# Changing a nanobody's interface with a polyketide cyclase / dehydrase

The target is an actinomycete protein annotated as "polyketide cyclase / dehydrase and lipid transport", possibly a single domain of it.

Target sequence: MSQVSCKLVTNADDTPAVLLPVATERVDPWENSDDEGRFRYFLGTPRGEAATVRLAGFQRADGTLYDLALSVDAQEPLDAAAAEQLIEDLGTALEELRRLSR

Starting nanobody sequence: QVQLQESGGGLVQAGGSLRLSCAASERIFSRYAMGWFRQGPGKEREFAAAISSSDGSTYYADSVKGRFTISRDNDKNTVYLQMNSLKPDDTAVYYCAATSSNSPQVMKYEVFYAYWGQGTQVTVSS

The predicted pose of the binder on its target:
Amino acid sequence: MSQVSCKLVTNADDTPAVLLPVATERVDPWENSDDEGRFRYFLGTPRGEAATVRLAGFQRADGTLYDLALSVDAQEPLDAAAAEQLIEDLGTALEELRRLSR
Amino acid sequence: QVQLQESGGGLVQAGGSLRLSCAASERIFSRYAMGWFRQGPGKEREFAAAISSSDGSTYYADSVKGRFTISRDNDKNTVYLQMNSLKPDDTAVYYCAATSSNSPQVMKYEVFYAYWGQGTQVTVSS
């Protein structure tokens, strides 16, 4: 269903109504932890082409975040231009990480 | 330099058992939590099991809980995955990996693992 009977239309599923902190490639269902309460894993959309940078971490039911990390993936050696692009993408991702860690 | 080396994969009939081994360097074994991930044909790599470096607590994916047991042998710097009651759906390349975090949530996600073995194939025939 194209969001017509989408999430947030009822309270029956007991899903926390918090916004994801970034555009995401993957979001896992809410889980429970003795230490963190309700939480969910998220994996942000990639930045870059030859080498990609993704922000990942966990979100609590109150929207606060923890264990934020940047993941870098490159399948092939990088030439100078690709390395320069990675530096720029890391800088952008790092600014985002710092903003979300406040 | 190879820091994690898996062994013990192979072909086994459904219902059978295998034990995988992951030999780790002393540096990794002493400081890092260890995990097993698997990638079946045409699937994304997924978490199977992990063991904390600090207190030896173990964690399992629901799909393997009760059938797989992760353990560590401190004398051999080796982590094992005992796989019982194997099913065709368990067919995969199994990867050993290490992470510096002992957070139960972190150990379940491959993005947090810094070191990876080359993988060992497990094939479960019907």

Every structure and outcome here comes from computer prediction, with nothing measured at the bench. Numbering runs sequentially along each chain, without an antibody scheme.

The starting nanobody lays its third binding loop, CDR3, across the target's strands. Binder Gln105 rests on target Phe39 and Phe58 and hydrogen-bonds to Ser33, while binder Val106 meets target Phe58 and Asp67. Binder Tyr109 lies against target Asp28, Tyr41 and Phe58, with a hydrogen bond to Asp28. Binder Val111 touches target Tyr41, Ala56 and Ser71, and binder Phe112 touches target Tyr41, Phe58 and Ala69.

Each design changes the binder and is compared with the template, the best design so far, which is initially the starting nanobody.

1. The design with p.Val106Asn scores far below the template. Valine sat against target Phe58 and Asp67, but with asparagine the binder has no reliable placement. A short polar amide is probably a poor substitute for a hydrocarbon beside the phenylalanine ring. Val106 stays.

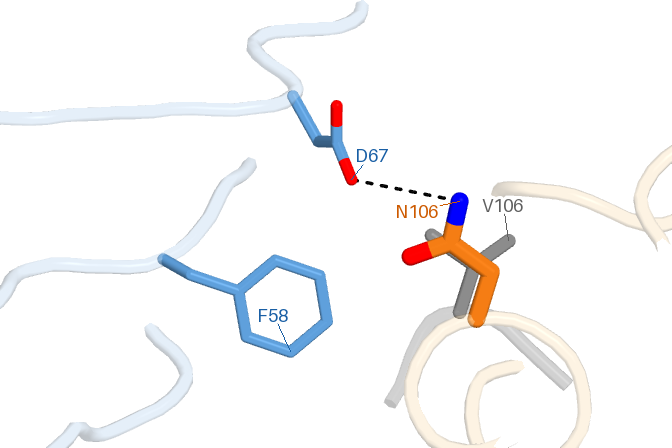
The p.Val106Asn change near target Phe58 and Asp67, with the old side chain gray, the new one orange and target residues blue. Dashes in these pictures mark polar contacts in a single prediction; the text follows the consensus of the predictions, so the two can differ.

2. With p.Tyr109Leu, predicted affinity is much lower. Tyrosine offered a ring to target Tyr41 and Phe58 and a hydrogen bond to Asp28. Leucine has neither ring nor hydroxyl, which may explain why the model cannot settle on a pose. Tyr109 is kept.

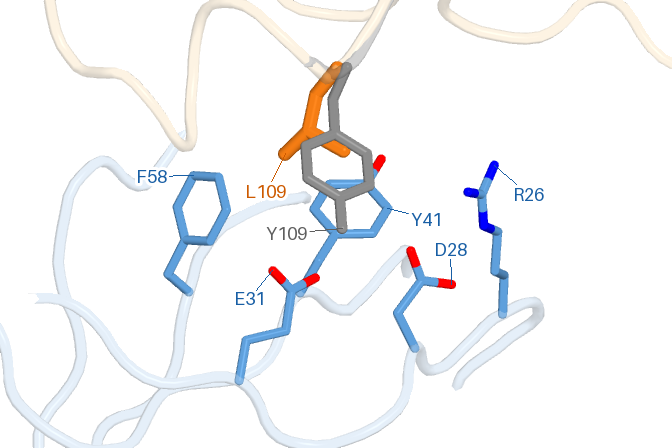
The p.Tyr109Leu change, laid onto the template's pose, near target Asp28, Tyr41 and Phe58.

3. Next comes p.Val111Phe, which scores above the template. Valine touched target Tyr41, Ala56 and Ser71. Phenylalanine gives up Tyr41, keeps the other contacts and reaches Leu43, Arg54, Ala69 and Leu70. The small target alanines probably leave room for a broad ring to cover more of the strands. This design becomes the template.

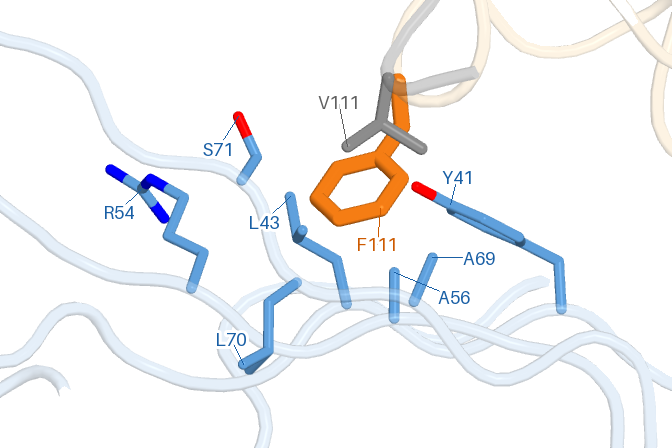
The p.Val111Phe change among target Leu43, Arg54, Ala56, Ala69, Leu70 and Ser71.

4. In CDR1, p.Arg31Lys leaves predicted affinity about level. Neither side chain touches the target consistently, and the positive charge is preserved, so there is little reason to expect an effect. The template keeps Arg31.

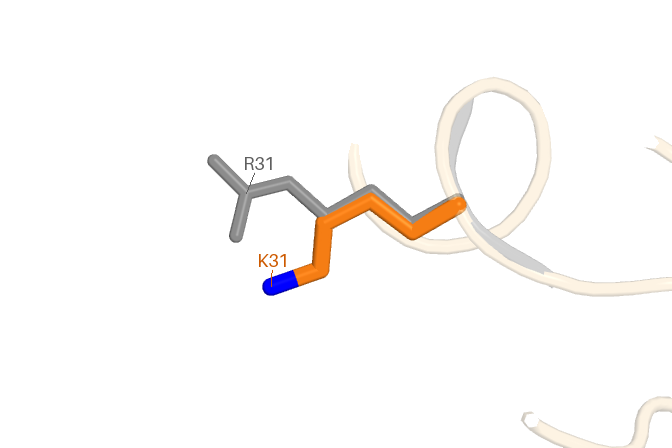
The p.Arg31Lys change, with no target residue close enough to draw.

5. Together, p.Met107Leu and p.Lys108Arg give a higher predicted affinity. Position 107 has no lasting target contact before or after. Lys108 had none either, but arginine forms a salt bridge with target Glu31, while binder Gln105 loses its hydrogen bond to target Ser33. Arginine's longer reach and broad charged tip plausibly help, though this pair cannot separate the changes. Both enter the template.

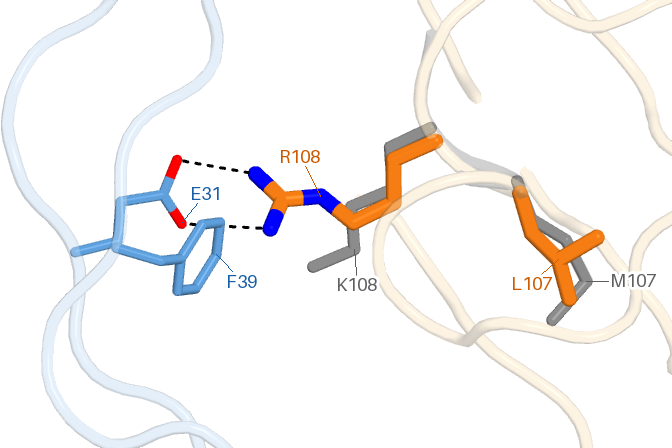
The p.Met107Leu and p.Lys108Arg changes near target Glu31 and Phe39.

6. Combining p.Tyr109Gly with p.Phe111Tyr scores far below the template, with no dependable pose. Glycine removes the side chain that joined target Asp28, Tyr41 and Phe58, and tyrosine adds a hydroxyl to the ring beside target Leu43 and Ala56. Given design 2, losing Tyr109 could be enough, so this says little about tyrosine at 111. Neither change is kept.

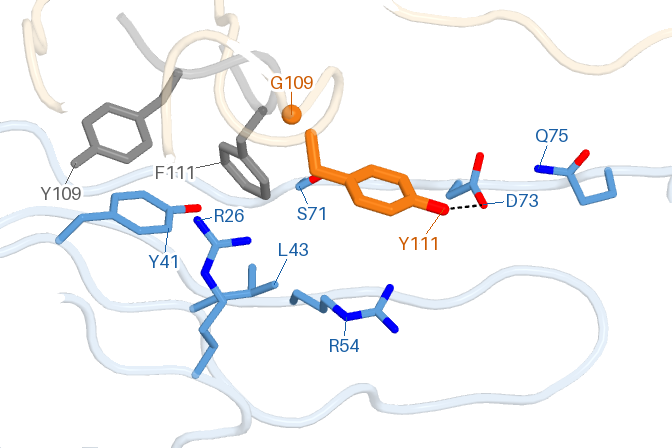
The p.Tyr109Gly and p.Phe111Tyr changes near target Tyr41, Leu43, Arg54 and Ser71.

7. For p.Ser103Gln, p.Val106Leu and p.Phe112Arg, predicted affinity is far lower, and the binder's placement is uncertain. In the current template, Ser103 hydrogen-bonds to target Asp67, beside which Val106 also sits, and both are replaced by larger residues. Arginine meanwhile puts a charge where Phe112 met target Tyr41, Phe58 and Ala69. Any of these could be responsible, and the template stands.

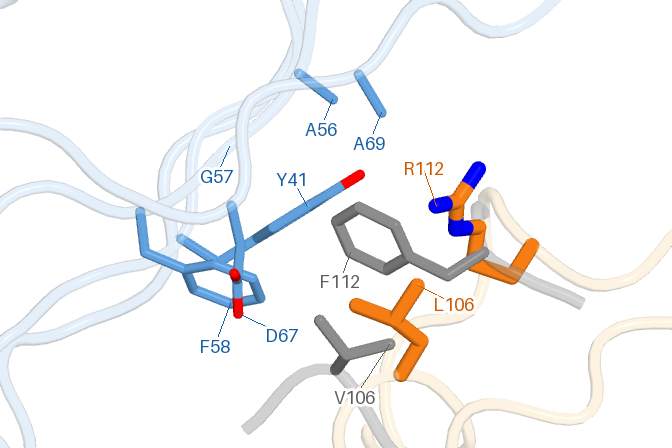
The p.Val106Leu and p.Phe112Arg changes near target Tyr41, Phe58, Asp67 and Ala69.

8. A design carrying p.Ser103Tyr, p.Gln105Phe and p.Phe112Asp scores well below the template and yields no trustworthy pose. Large rings replace the serine at target Asp67 and the glutamine at target Phe39 and Phe58. Aspartate puts a short, charged group where Phe112 lay against aromatic rings, which is probably costly, although its effect is not isolated. All are dropped.

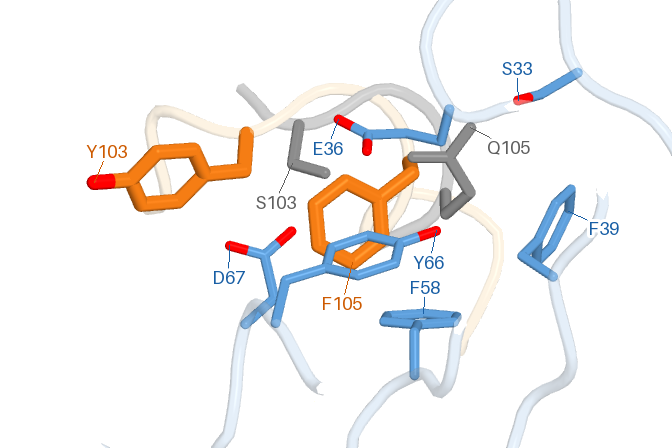
The p.Ser103Tyr and p.Gln105Phe changes, laid onto the template's pose, near target Phe39, Phe58 and Asp67.

9. Predicted affinity is higher with p.Ser52Thr in CDR2 plus p.Thr99Val and p.Ala114Ser in CDR3. None of these positions holds a target contact before or after, so their contacts do not explain the gain. An effect on loop shape is possible but untested. All three join the template, in which Phe111 also touches target Leu55.

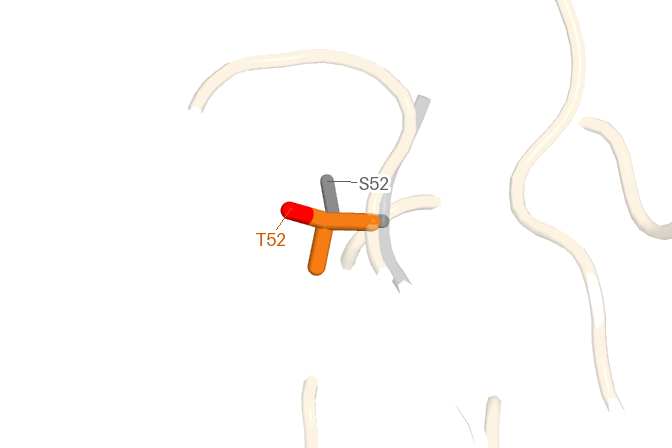
The p.Ser52Thr change, with no target residue near enough to show.

10. The combination of p.Ser103Arg, p.Tyr109Arg and p.Phe111Met scores far below the template. Arg103 makes salt bridges with target Glu36 and Asp67, and Arg109 with target Asp28 and Glu31 while still lying on Tyr41 and Phe58. Binder Gln105 also gains a hydrogen bond to target Tyr66. However, binder Arg108 loses its bridge, and methionine misses target Leu43, Arg54 and Leu55. The new charge pairs apparently cannot offset what is lost, and the design is set aside.

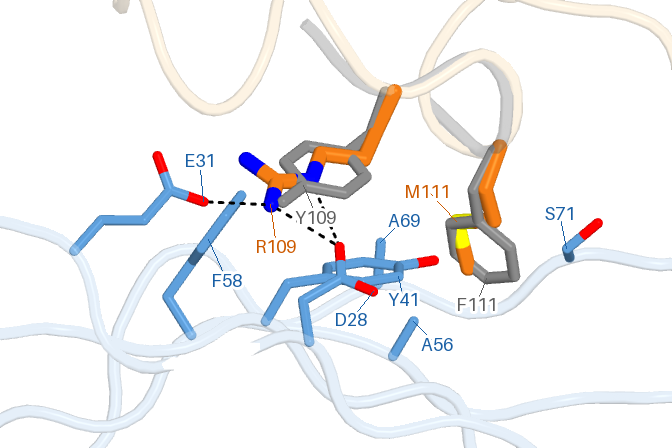
The p.Tyr109Arg and p.Phe111Met changes near target Asp28, Glu31, Tyr41, Ala56 and Ser71.

11. On its own, p.Gln105Asp lowers predicted affinity. Like glutamine, aspartate rests on target Phe39 and Phe58, and it adds a hydrogen bond to Tyr66. The contacts therefore do not explain the drop, though a negative charge near the target's acidic Asp35 and Glu36 may be unfavorable. Gln105 remains.

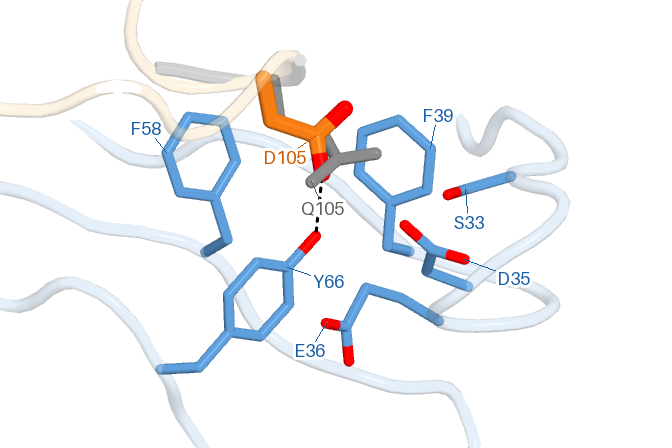
The p.Gln105Asp change near target Asp35, Glu36, Phe39, Phe58 and Tyr66.

12. With p.Val106Asn, p.Tyr109Arg and p.Phe111Leu, the design scores far below the template, and no convincing pose emerges. It replaces the valine at target Phe58, the tyrosine at target Asp28 and the ring near target Ala56. Asn106 alone had a similar effect in design 1, so the other changes cannot be judged here. The template is unchanged.

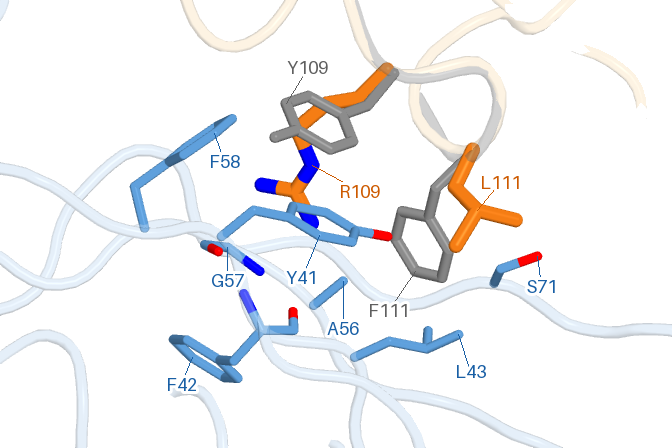
The p.Tyr109Arg and p.Phe111Leu changes, laid onto the template's pose, near target Tyr41, Leu43, Ala56 and Phe58.

13. Pairing p.Val106Lys with p.Tyr109Phe gives a lower predicted affinity. Lysine keeps valine's contacts with target Phe58 and Asp67, perhaps through its hydrocarbon stem. Phenylalanine stays on target Tyr41 and Phe58 but, lacking the hydroxyl, loses Asp28. Binder Ser103 also loses its hydrogen bond to target Asp67. The rings still meet, so the missing polar contacts are a likely cost. Neither change goes forward.

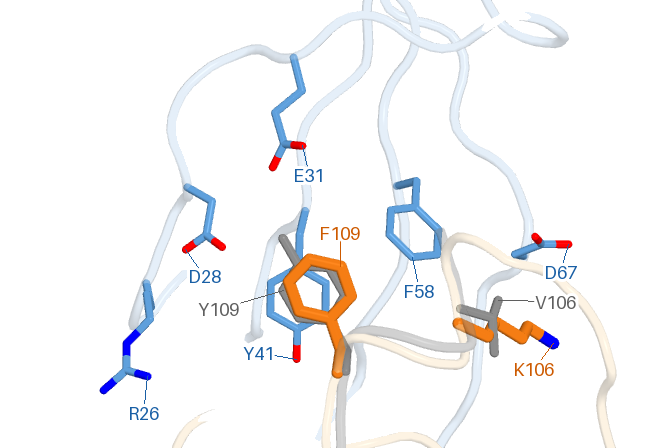
The p.Val106Lys and p.Tyr109Phe changes near target Asp28, Tyr41, Phe58 and Asp67.

14. The pair p.Arg108Lys and p.Tyr109His scores far below the template. Lysine fails to hold arginine's bridge to target Glu31, and histidine touches target Tyr41 and Phe58 without reaching Asp28. Binder Gln105 regains its hydrogen bond to target Ser33, but this seems small compensation for losing both acidic partners. Arg108 and Tyr109 stay.

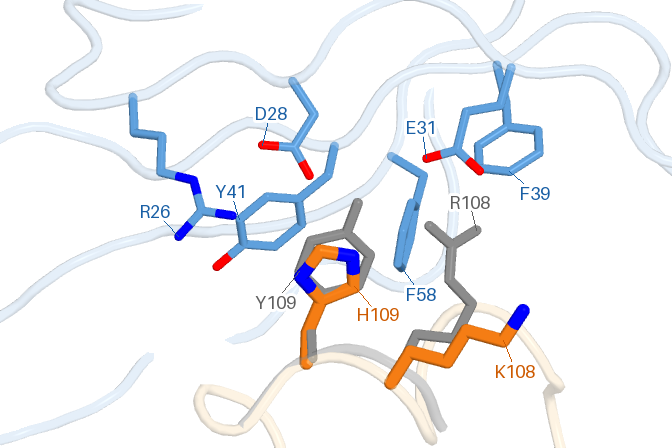
The p.Arg108Lys and p.Tyr109His changes near target Asp28, Glu31, Tyr41 and Phe58.

15. Predicted affinity is much lower with p.Val106Trp and p.Phe111Arg, and the pose shifts. Tryptophan extends valine's contacts to target Tyr41, Ala56 and Ala69 and hydrogen-bonds to the Asp67 backbone. Arginine leaves the patch Phe111 covered and pairs with target Asp28, close to the like-charged Arg26. Binder Gln105 picks up target Tyr66, but Ser103, Arg108 and Tyr109 lose their polar links to the target. The added contacts appear to come at the expense of the original fit, and the template is retained.

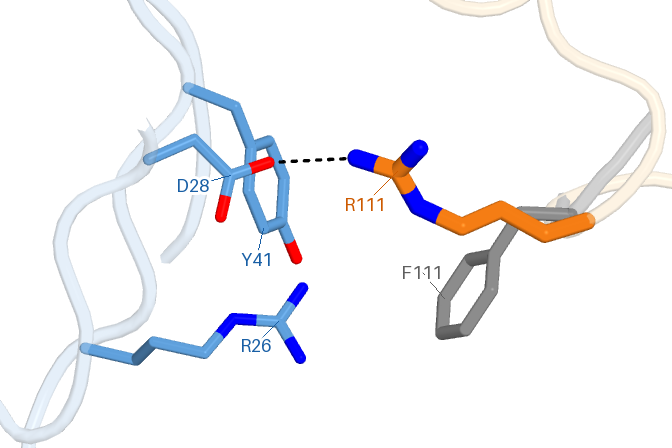
The p.Phe111Arg change near target Arg26, Asp28 and Tyr41, with the earlier binder laid onto the new pose.

16. The single change p.Gln105Met scores below the template. Methionine touches target Phe39 and Phe58 as glutamine did, but neighboring binder Val106 loses contact with Phe58. Alongside design 11, this suggests that reaching these rings is not enough, and that a neutral polar side chain suits their edge. Glutamine is kept.

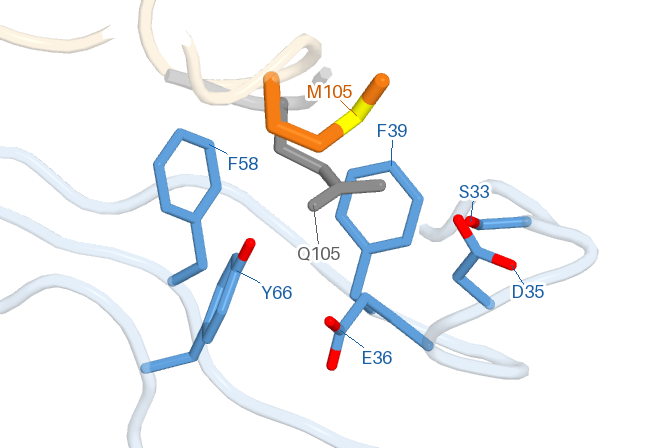
The p.Gln105Met change near target Ser33, Phe39, Phe58 and Tyr66.

17. With p.Ser103Phe, predicted affinity falls far lower. Serine hydrogen-bonded to target Asp67, whereas phenylalanine only grazes it and has no side-chain donor. Since the designs with glutamine, tyrosine or arginine here also fared poorly, albeit alongside other changes, both small size and a hydroxyl may matter. Ser103 remains.

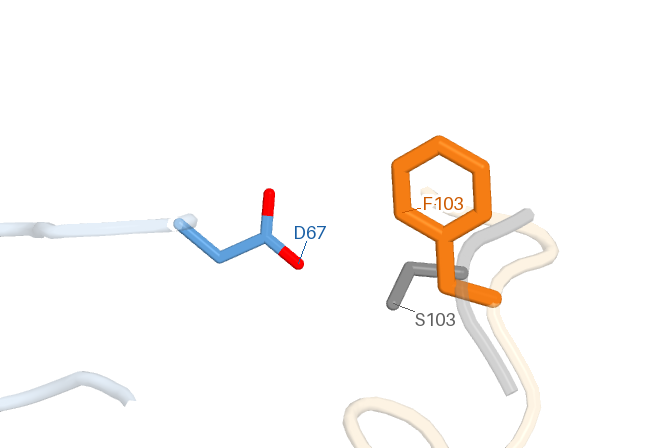
The p.Ser103Phe change beside target Asp67.

18. Introducing p.Arg108Leu puts the score below the template's. The salt bridge to target Glu31 disappears, and leucine finds no regular contact in its place. Because Leu107 is still present, this isolates a contribution from Arg108 and supports the reading of design 5. Arginine stays.

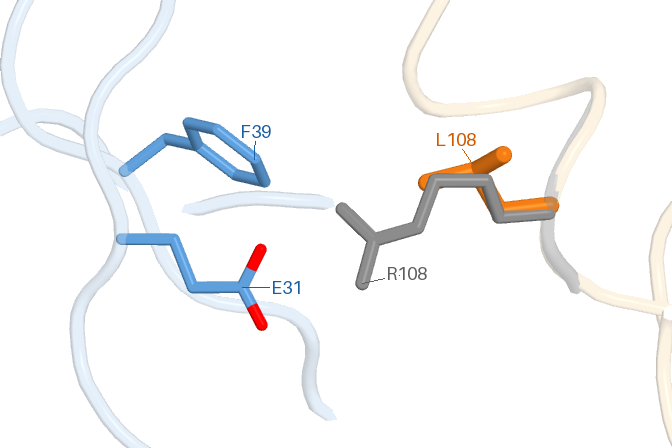
The p.Arg108Leu change near target Glu31 and Phe39.

19. For p.Tyr109Arg with p.Phe111Val, predicted affinity is far lower. Arg109 stays on target Tyr41 and Phe58 and bridges to Asp28 and Glu31, while binder Arg108 loses Glu31, as in design 10. The arginines may compete for that partner. Valine touches only target Tyr41, giving up the patch Phe111 covered, although binder Phe112 gains target Ala56. Neither change is adopted.

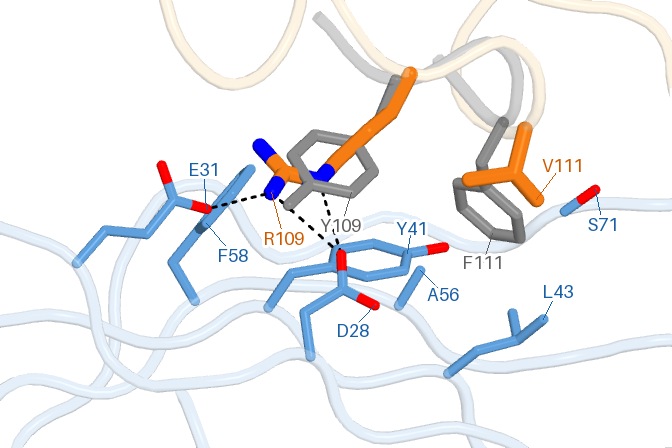
The p.Tyr109Arg and p.Phe111Val changes near target Asp28, Glu31, Tyr41, Leu43 and Ala56.

The best overall is design 9, which scores far above the starting nanobody and has a confidently predicted interface. It carries p.Ser52Thr, p.Thr99Val, p.Met107Leu, p.Lys108Arg, p.Val111Phe and p.Ala114Ser.

Final sequence: QVQLQESGGGLVQAGGSLRLSCAASERIFSRYAMGWFRQGPGKEREFAAAITSSDGSTYYADSVKGRFTISRDNDKNTVYLQMNSLKPDDTAVYYCAAVSSNSPQVLRYEFFYSYWGQGTQVTVSS

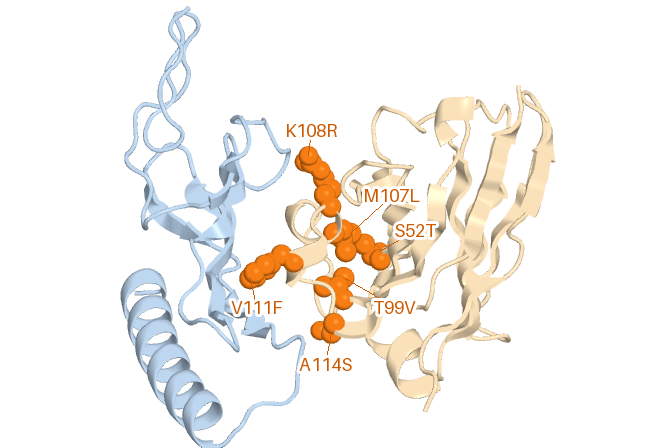
The final complex, with the target pale blue, the binder pale orange and side chains that differ from the start as orange spheres.

For this target, the predictions favor a CDR3 that covers the exposed strands with rings and hydrocarbon. Binder position 111 suits phenylalanine, spread over the patch around target Leu43, Ala56 and Ala69. Position 109 suits tyrosine, which meets target Tyr41 and Phe58 while hydrogen-bonding to Asp28. Compact Val106 and aromatic Phe112 complete the cover around target Phe58, though Phe112 was only ever replaced alongside other changes.

At the edges, the predictions favor specific polar residues: a small serine at 103 for target Asp67, neutral glutamine at 105 beside target Phe39 and Phe58, and arginine at 108 for target Glu31. They argue against bulk at 103, aspartate or methionine at 105, asparagine at 106, and removing the ring or hydroxyl at 109. Although the site is rimmed with acidic residues, every design that traded an interface ring for arginine had a much lower predicted affinity, even when new salt bridges formed.